# Substitutions in a nanobody directed at a clostridial prephenate dehydrogenase

An exposed leucine on a helix marks the centre of this site on prephenate dehydrogenase from Clostridia. Mostly nonpolar residues surround it, with charged side chains at the rim. The binder is a 124-residue nanobody (VHH).

Target sequence: MLRTPKDTFHLKGHSTYLYELICTVPDRPGSIALITGLLGEEEINISDLEILRIREGEGGTIRLGFKTEREVERAFQVLCKADIAVKRRR

Starting nanobody: QVQLQESGGGLVQAGGSLRLSCAASGRDPRFRVMGWFRQAPGKEREFVAAVYRLGDYTYYADSVKGRFTISRDNAKNTVFLQMNSLKPEDTAVYYCAGRKRVSLKLTEDRFDYWGKGTQVTVSS

All structures and outcomes here are computed predictions, untested by experiment. Residues are numbered sequentially along each chain, without an antibody numbering scheme.

The central leucine is target Leu34, initially covered by binder Tyr52, Leu54, Tyr57 and Tyr59 from the CDR2 loop and Leu104 from CDR3. At the rim, binder Arg32 in CDR1 forms a salt bridge with target Glu41, while binder Arg99 and Arg110 pair with target Asp83. Each variant is made from, and compared with, the best nanobody so far, called the incumbent.

## 1. V102M and L106Y

In CDR3, V102M replaces a valine resting on target Leu38, and L106Y a leucine lying against target Arg28. The variant scores below the starting design, which stays. It cannot be placed reliably on the target, so contacts offer no explanation.

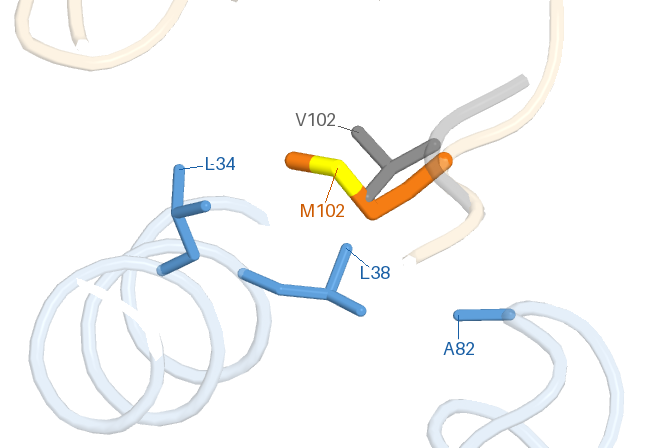
V102M is shown with target Leu34, Leu38 and Ala82, the old side chain in gray, the new in orange and the target's residues in blue. Here and below, any dashes link polar atoms that lie close in one sampled model; only those that persist from model to model count as bonds in the text.

## 2. L54I and V102F

L54I reshapes a CDR2 leucine touching target Leu34 and Gly37, while V102F enlarges the valine on target Leu38. The result is a better predicted binder and becomes the incumbent. Ile54 additionally reaches target Leu38 and Glu41, and Phe102 adds target Leu34 and Ala82. Fuller coverage of the nonpolar patch probably outweighs the loss of binder Arg99's salt bridge, although neither substitution can be credited alone.

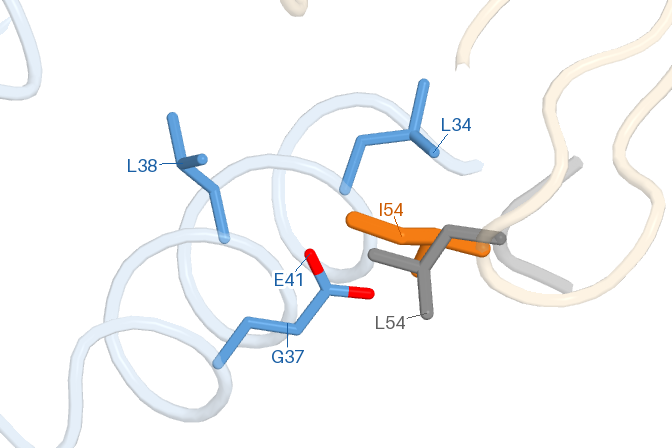
L54I is shown with target Leu34, Gly37, Leu38 and Glu41.

## 3. R53Y and I54H

R53Y changes a CDR2 arginine that grazes target Glu41, and I54H the isoleucine lying along the target helix. This pair scores far below the incumbent and is dropped. No dependable pose emerges; a polar imidazole may suit the target's leucines poorly, but the tyrosine could also contribute.

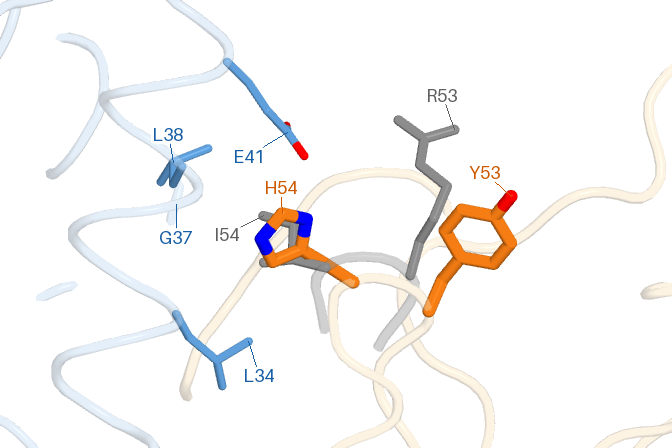
I54H and R53Y appear with target Leu34, Gly37, Leu38 and Glu41.

## 4. Y57W and R110A

Y57W enlarges a CDR2 ring covering target Gly30, Ala33 and Leu34, and R110A removes a CDR3 arginine paired with target Asp83. The variant is a poorer predicted binder, so the incumbent stands. Trp57 adds target Pro29, and binder Arg101 gains a hydrogen bond to the backbone of target Lys81. However, Ala110 makes no lasting contact, and binder Leu104 loses its backbone hydrogen bond with target Ala82. These losses plausibly outweigh the gains.

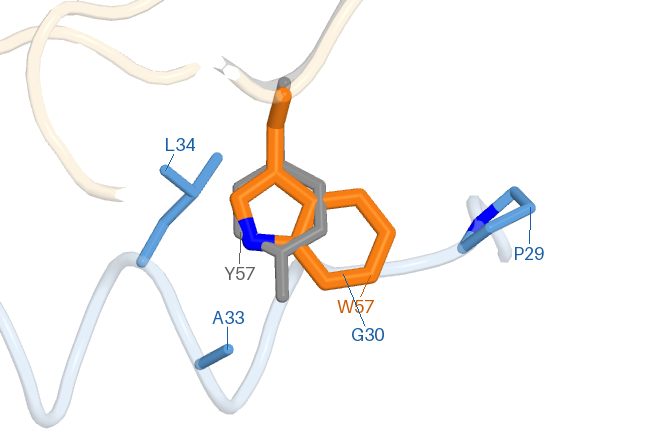
Y57W is shown with target Pro29, Gly30, Ala33 and Leu34.

## 5. I54H, F102W and K105N

I54H and F102W alter side chains that share target Leu34 and Leu38, while K105N shortens a CDR3 lysine against target Asp83. Predicted binding is far poorer, and the variant is discarded. Its placement is uncertain. Histidine at binder position 54 has now accompanied two large declines, which casts suspicion on it without isolating it.

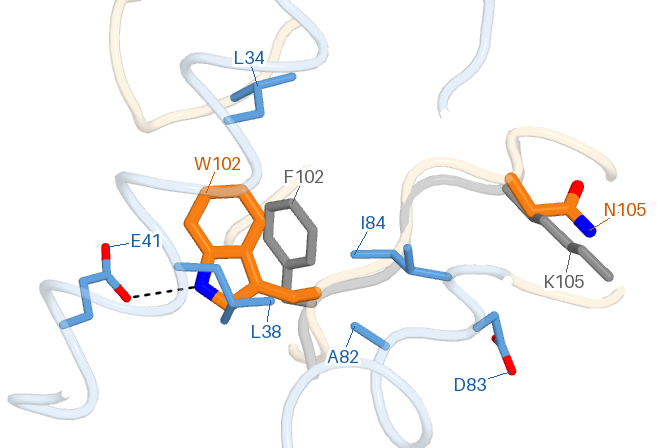
F102W and K105N appear with target Leu34, Leu38, Glu41, Ala82, Asp83 and Ile84.

## 6. I54A, D56S and R99S

I54A trims the isoleucine on the target helix, D56S changes a CDR2 aspartate with no regular partner, and R99S replaces a CDR3 arginine that brushes target Lys81 and Asp83. Together they score far below the incumbent and are set aside. No reliable complex is obtained, though lost nonpolar bulk at binder position 54 is a reasonable suspect.

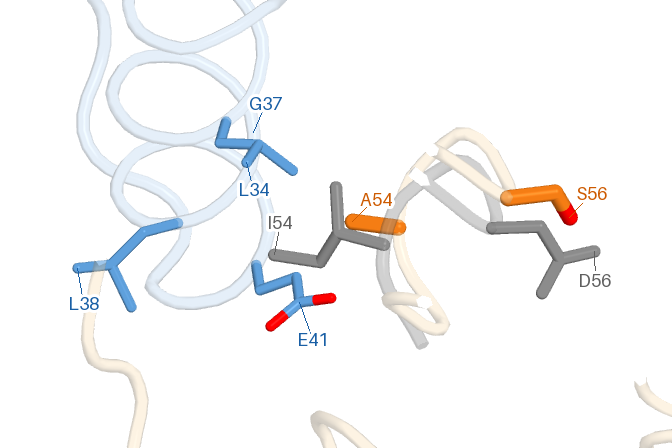
I54A and D56S appear with target Leu34, Gly37, Leu38 and Glu41.

## 7. Y52K and S103R

Y52K replaces a CDR2 ring on target Leu34, and S103R a CDR3 serine hydrogen-bonded to target Asp83. This is a far poorer predicted binder, leaving the incumbent in place. The pose is unresolved. Lysine may bring charge onto a nonpolar surface, and arginine may be too long for the serine's position.

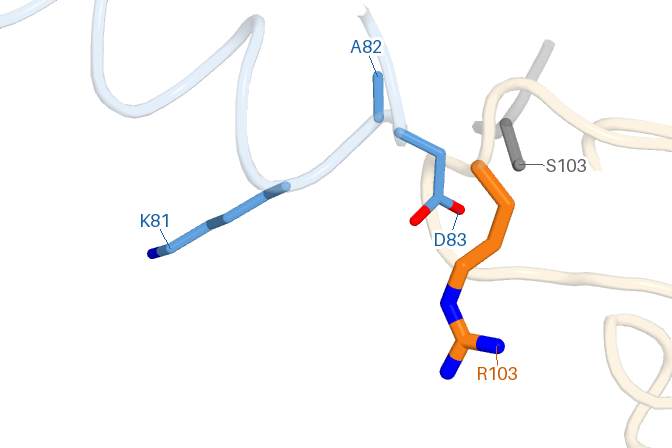
S103R, with the variant laid onto the earlier design's pose, is shown with target Lys81, Ala82 and Asp83.

## 8. R32Q, R53S and S103T

R32Q neutralizes the CDR1 arginine, which in the incumbent pairs with target Glu41 and Glu42. R53S removes a marginal contact with target Glu41, and S103T adds a methyl group to the serine at target Asp83. The variant scores below the incumbent and is not kept. Without a trustworthy pose, reduced attraction to the glutamates is only a possible cause.

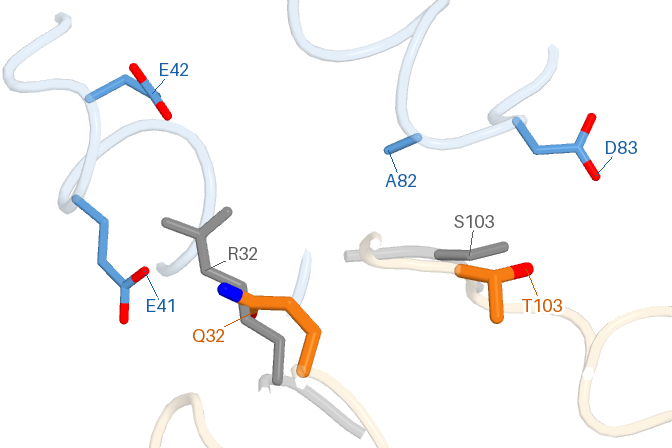
R32Q and S103T appear with target Glu41, Glu42, Ala82 and Asp83.

## 9. Y52F, Y57I and Y59W

Y52F, Y57I and Y59W replace the CDR2 tyrosines around target Leu34. Tyr57 also touches target Gly30 and Ala33, while Tyr59 lies against target Arg28 and hydrogen-bonds to the backbone of target Pro29. The combination scores above the incumbent and replaces it.

Phe52 stays on target Leu34, Ile57 gives up target Ala33, and Trp59 keeps the hydrogen bond while adding target Pro26. Binder Leu104 loses its backbone hydrogen bond to target Arg28. The indole, a broader ring that still donates a hydrogen bond, may explain the gain, but the substitutions are not separated here.

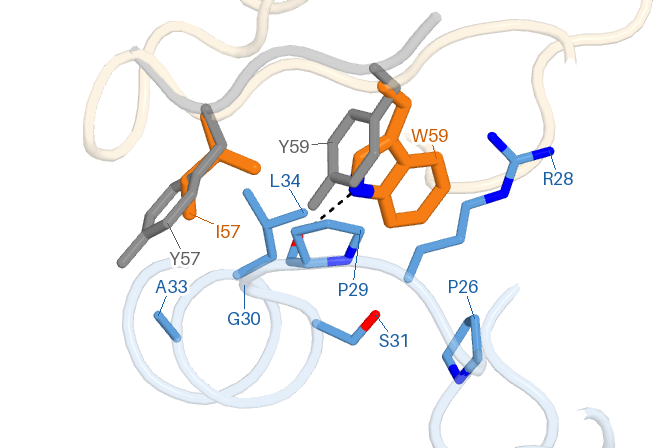
Y59W and Y57I appear with target Pro26, Arg28, Pro29, Gly30, Ser31, Ala33 and Leu34.

## 10. D56G and L104M

D56G removes a side chain with no persistent target contact, and L104M changes the CDR3 leucine set among target Pro26, Leu34 and Ile84. The variant scores about level with the incumbent, which is retained. Met104 keeps those contacts and the backbone hydrogen bond with target Ala82, and adds target Ser31 and Ile35. Either nonpolar side chain apparently fills this space adequately.

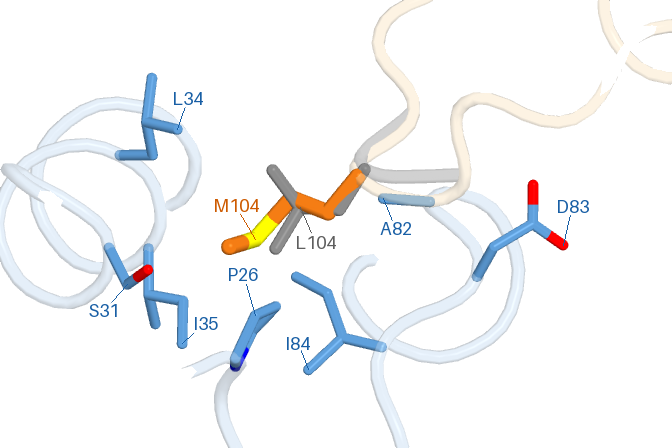
L104M is shown with target Pro26, Ser31, Leu34, Ile35, Ala82, Asp83 and Ile84.

## 11. R32G, I54P and R110L

R32G and R110L remove the arginines paired with target Glu41 and Asp83, respectively, and I54P replaces the isoleucine on the target helix. A far poorer predicted binder results and is rejected. Both salt bridges vanish, and Pro54 touches only target Gly37. Binder Arg99 now pairs with target Asp83 and binder Ser103 bonds to the backbone of target Ala82, seemingly too little compensation for the lost charge pairing and packing.

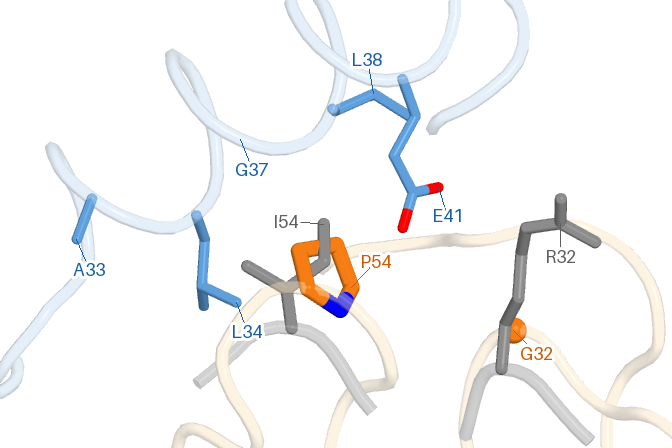
I54P and R32G appear with target Ala33, Leu34, Gly37, Leu38 and Glu41.

## 12. F52H and S103N

F52H makes the ring on target Leu34 polar, and S103N enlarges the serine bonded to target Asp83. The variant scores far below the incumbent and goes no further. Its binding mode is undetermined, but as in variant 7, polarity at binder position 52, bulk at 103, or both may be responsible.

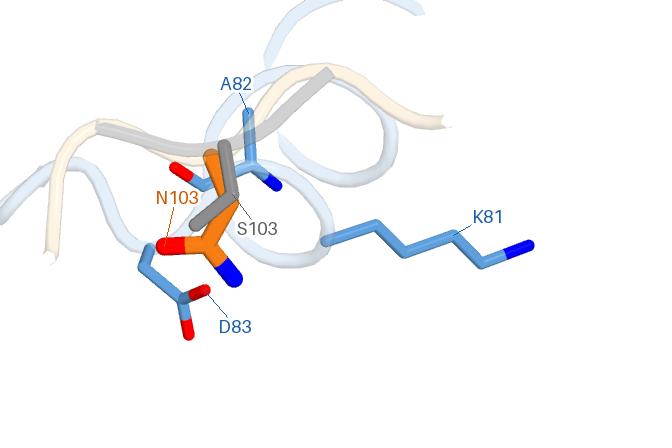
S103N, with the variant laid onto the earlier design's pose, is shown with target Lys81, Ala82 and Asp83.

## 13. D28N

D28N neutralizes a CDR1 aspartate that has no sustained contact with the target. Predicted binding is essentially unchanged, and the incumbent stays. The asparagine finds no partner either, which probably explains the indifference.

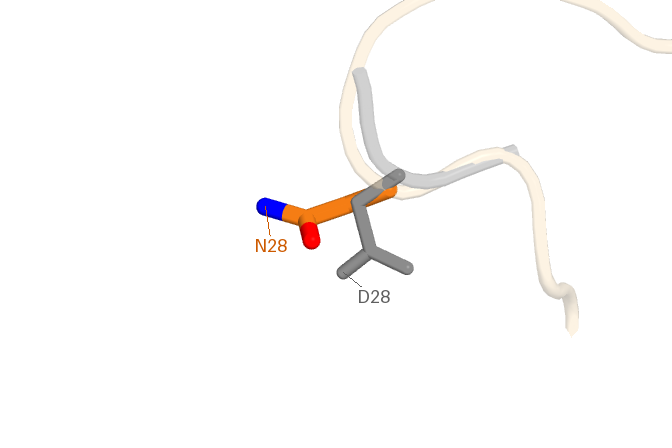
D28N is shown with no target residue close enough to draw.

## 14. F102E

F102E puts a carboxylate in place of the CDR3 ring spanning target Leu34, Leu38 and Ala82. It scores below the incumbent and is dropped. Glu102 retains only target Leu38, suggesting that this patch favors a broad nonpolar side chain over a charged one that prefers water.

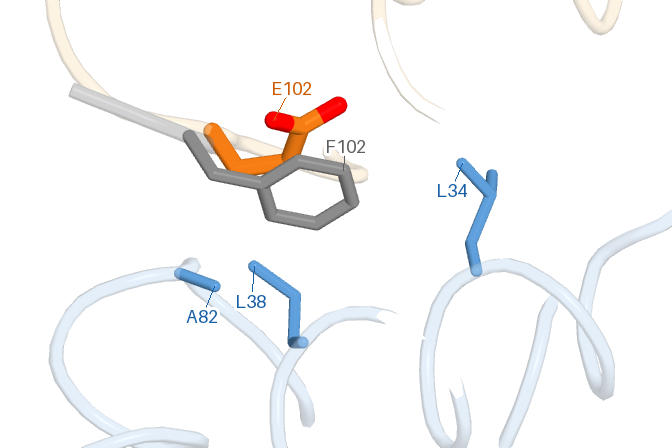
F102E is shown with target Leu34, Leu38 and Ala82.

## 15. R99S

R99S, now on its own, shortens a CDR3 arginine that only skims target Lys81. The variant is a better predicted binder and takes over as incumbent. Ser99 has no stable target contact, so contacts do not explain the gain, although relief of repulsion near the lysine is conceivable. The decline in variant 6 thus more likely came from its other substitutions.

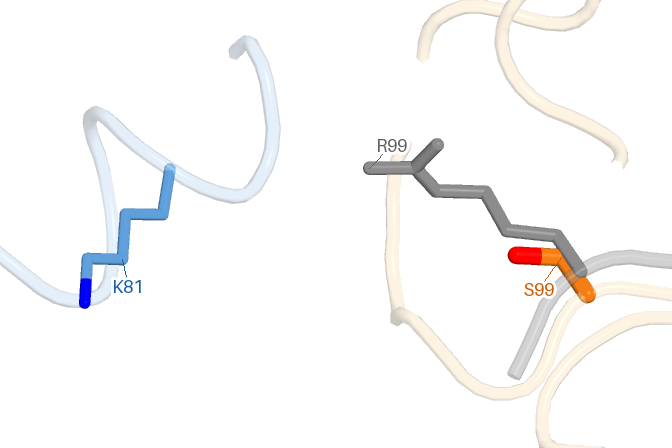
R99S is shown with target Lys81.

## 16. W59F

W59F shrinks the CDR2 ring that meets target Pro26, Arg28 and Leu34 and hydrogen-bonds to the backbone of target Pro29. This substitution alone scores far below the incumbent, so tryptophan stays. Phe59 loses target Pro26 and the hydrogen bond, while binder Ile57 gains target Ala33. Tyrosine and tryptophan both offer a donor that phenylalanine lacks, so that bond probably matters alongside ring size.

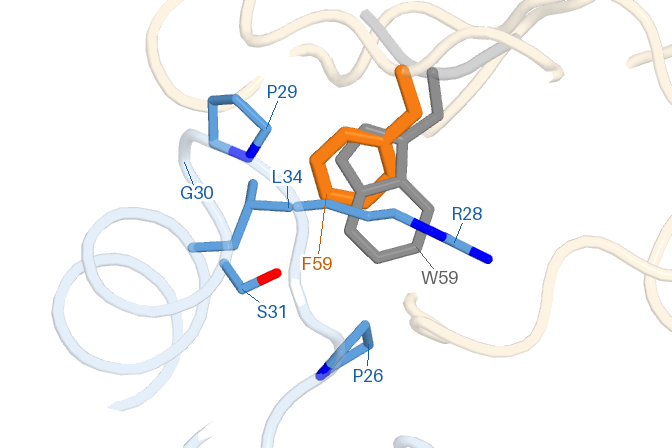
W59F is shown with target Pro26, Arg28, Pro29, Gly30, Ser31 and Leu34.

## 17. R32E and F52Y

R32E reverses the charge paired with target Glu41, and F52Y restores the original ring on target Leu34. The pair gives a far poorer predicted binder and is not adopted. Glu32 sits near the like-charged target Glu41, and binder Ser103 and Leu104 lose their hydrogen bonds to target Asp83 and Ala82. New contacts, including a salt bridge from binder Arg53 to target Glu41, do not compensate. Because Tyr52 still touches target Leu34 and served in earlier incumbents, repulsion is the likelier cause.

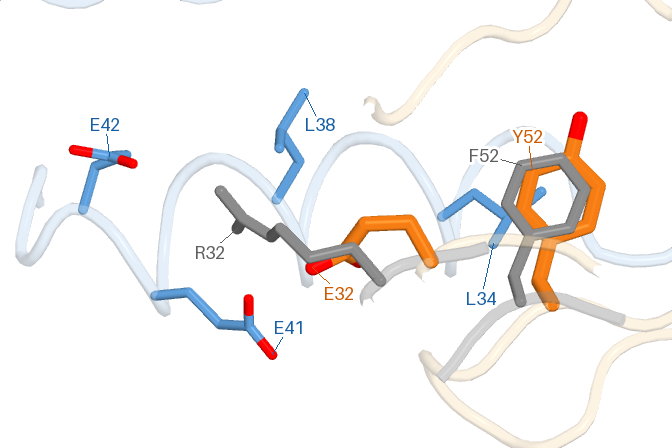
R32E and F52Y appear with target Leu34, Leu38, Glu41 and Glu42.

## 18. S103K

S103K introduces a positive charge where serine touches target Ala82 and hydrogen-bonds to target Asp83. The variant scores far below the incumbent, which remains. Lys103 nevertheless keeps the Ala82 contact, forms a salt bridge with target Asp83 and bonds to the backbone of target Lys81. These contacts do not account for the result; a long, flexible side chain may be costly to accommodate here.

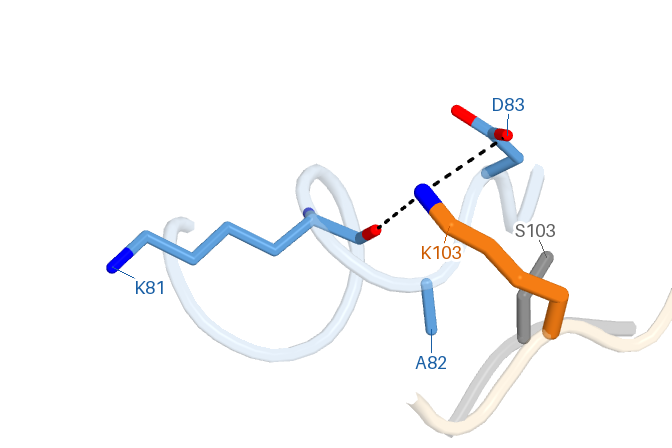
S103K is shown with target Lys81, Ala82 and Asp83.

## The final design and what the target favors

Variant 15 is the best design overall. It carries Y52F, L54I, Y57I, Y59W, R99S and V102F, scores far above the starting nanobody, and has a confidently predicted interface.

Final sequence: QVQLQESGGGLVQAGGSLRLSCAASGRDPRFRVMGWFRQAPGKEREFVAAVFRIGDITWYADSVKGRFTISRDNAKNTVFLQMNSLKPEDTAVYYCAGSKRFSLKLTEDRFDYWGKGTQVTVSS

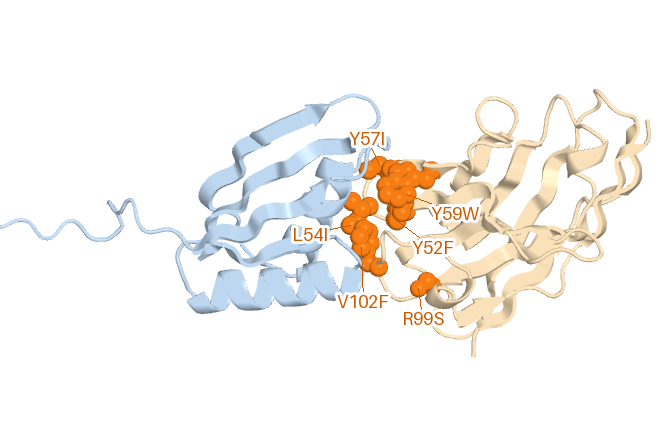
The whole final complex is shown with the target in pale blue, the binder in pale orange and the side chains that differ from the start as orange spheres.

The predictions favor a nonpolar cover over target Leu34 and its neighbours, supplied by binder Phe52, Ile54, Ile57, Phe102 and Leu104, with methionine apparently tolerated at 104. At binder position 59 they favor a large ring able to donate a hydrogen bond to the backbone of target Pro29, as tryptophan does.

At the rim, they favor binder Arg32 opposite target Glu41, and binder Lys105 and Arg110 beside target Asp83, although these positions were changed only in combinations. A small serine suits binder position 103: every variant with a larger residue there scores lower. Serine is also preferred to arginine at the peripheral binder position 99.

The predictions argue against charged or polar side chains over the target's leucines, a shortened side chain at binder position 54, a ring without a donor at 59 and negative charge at 32. Added contacts, even a new salt bridge, do not by themselves make a better predicted binder.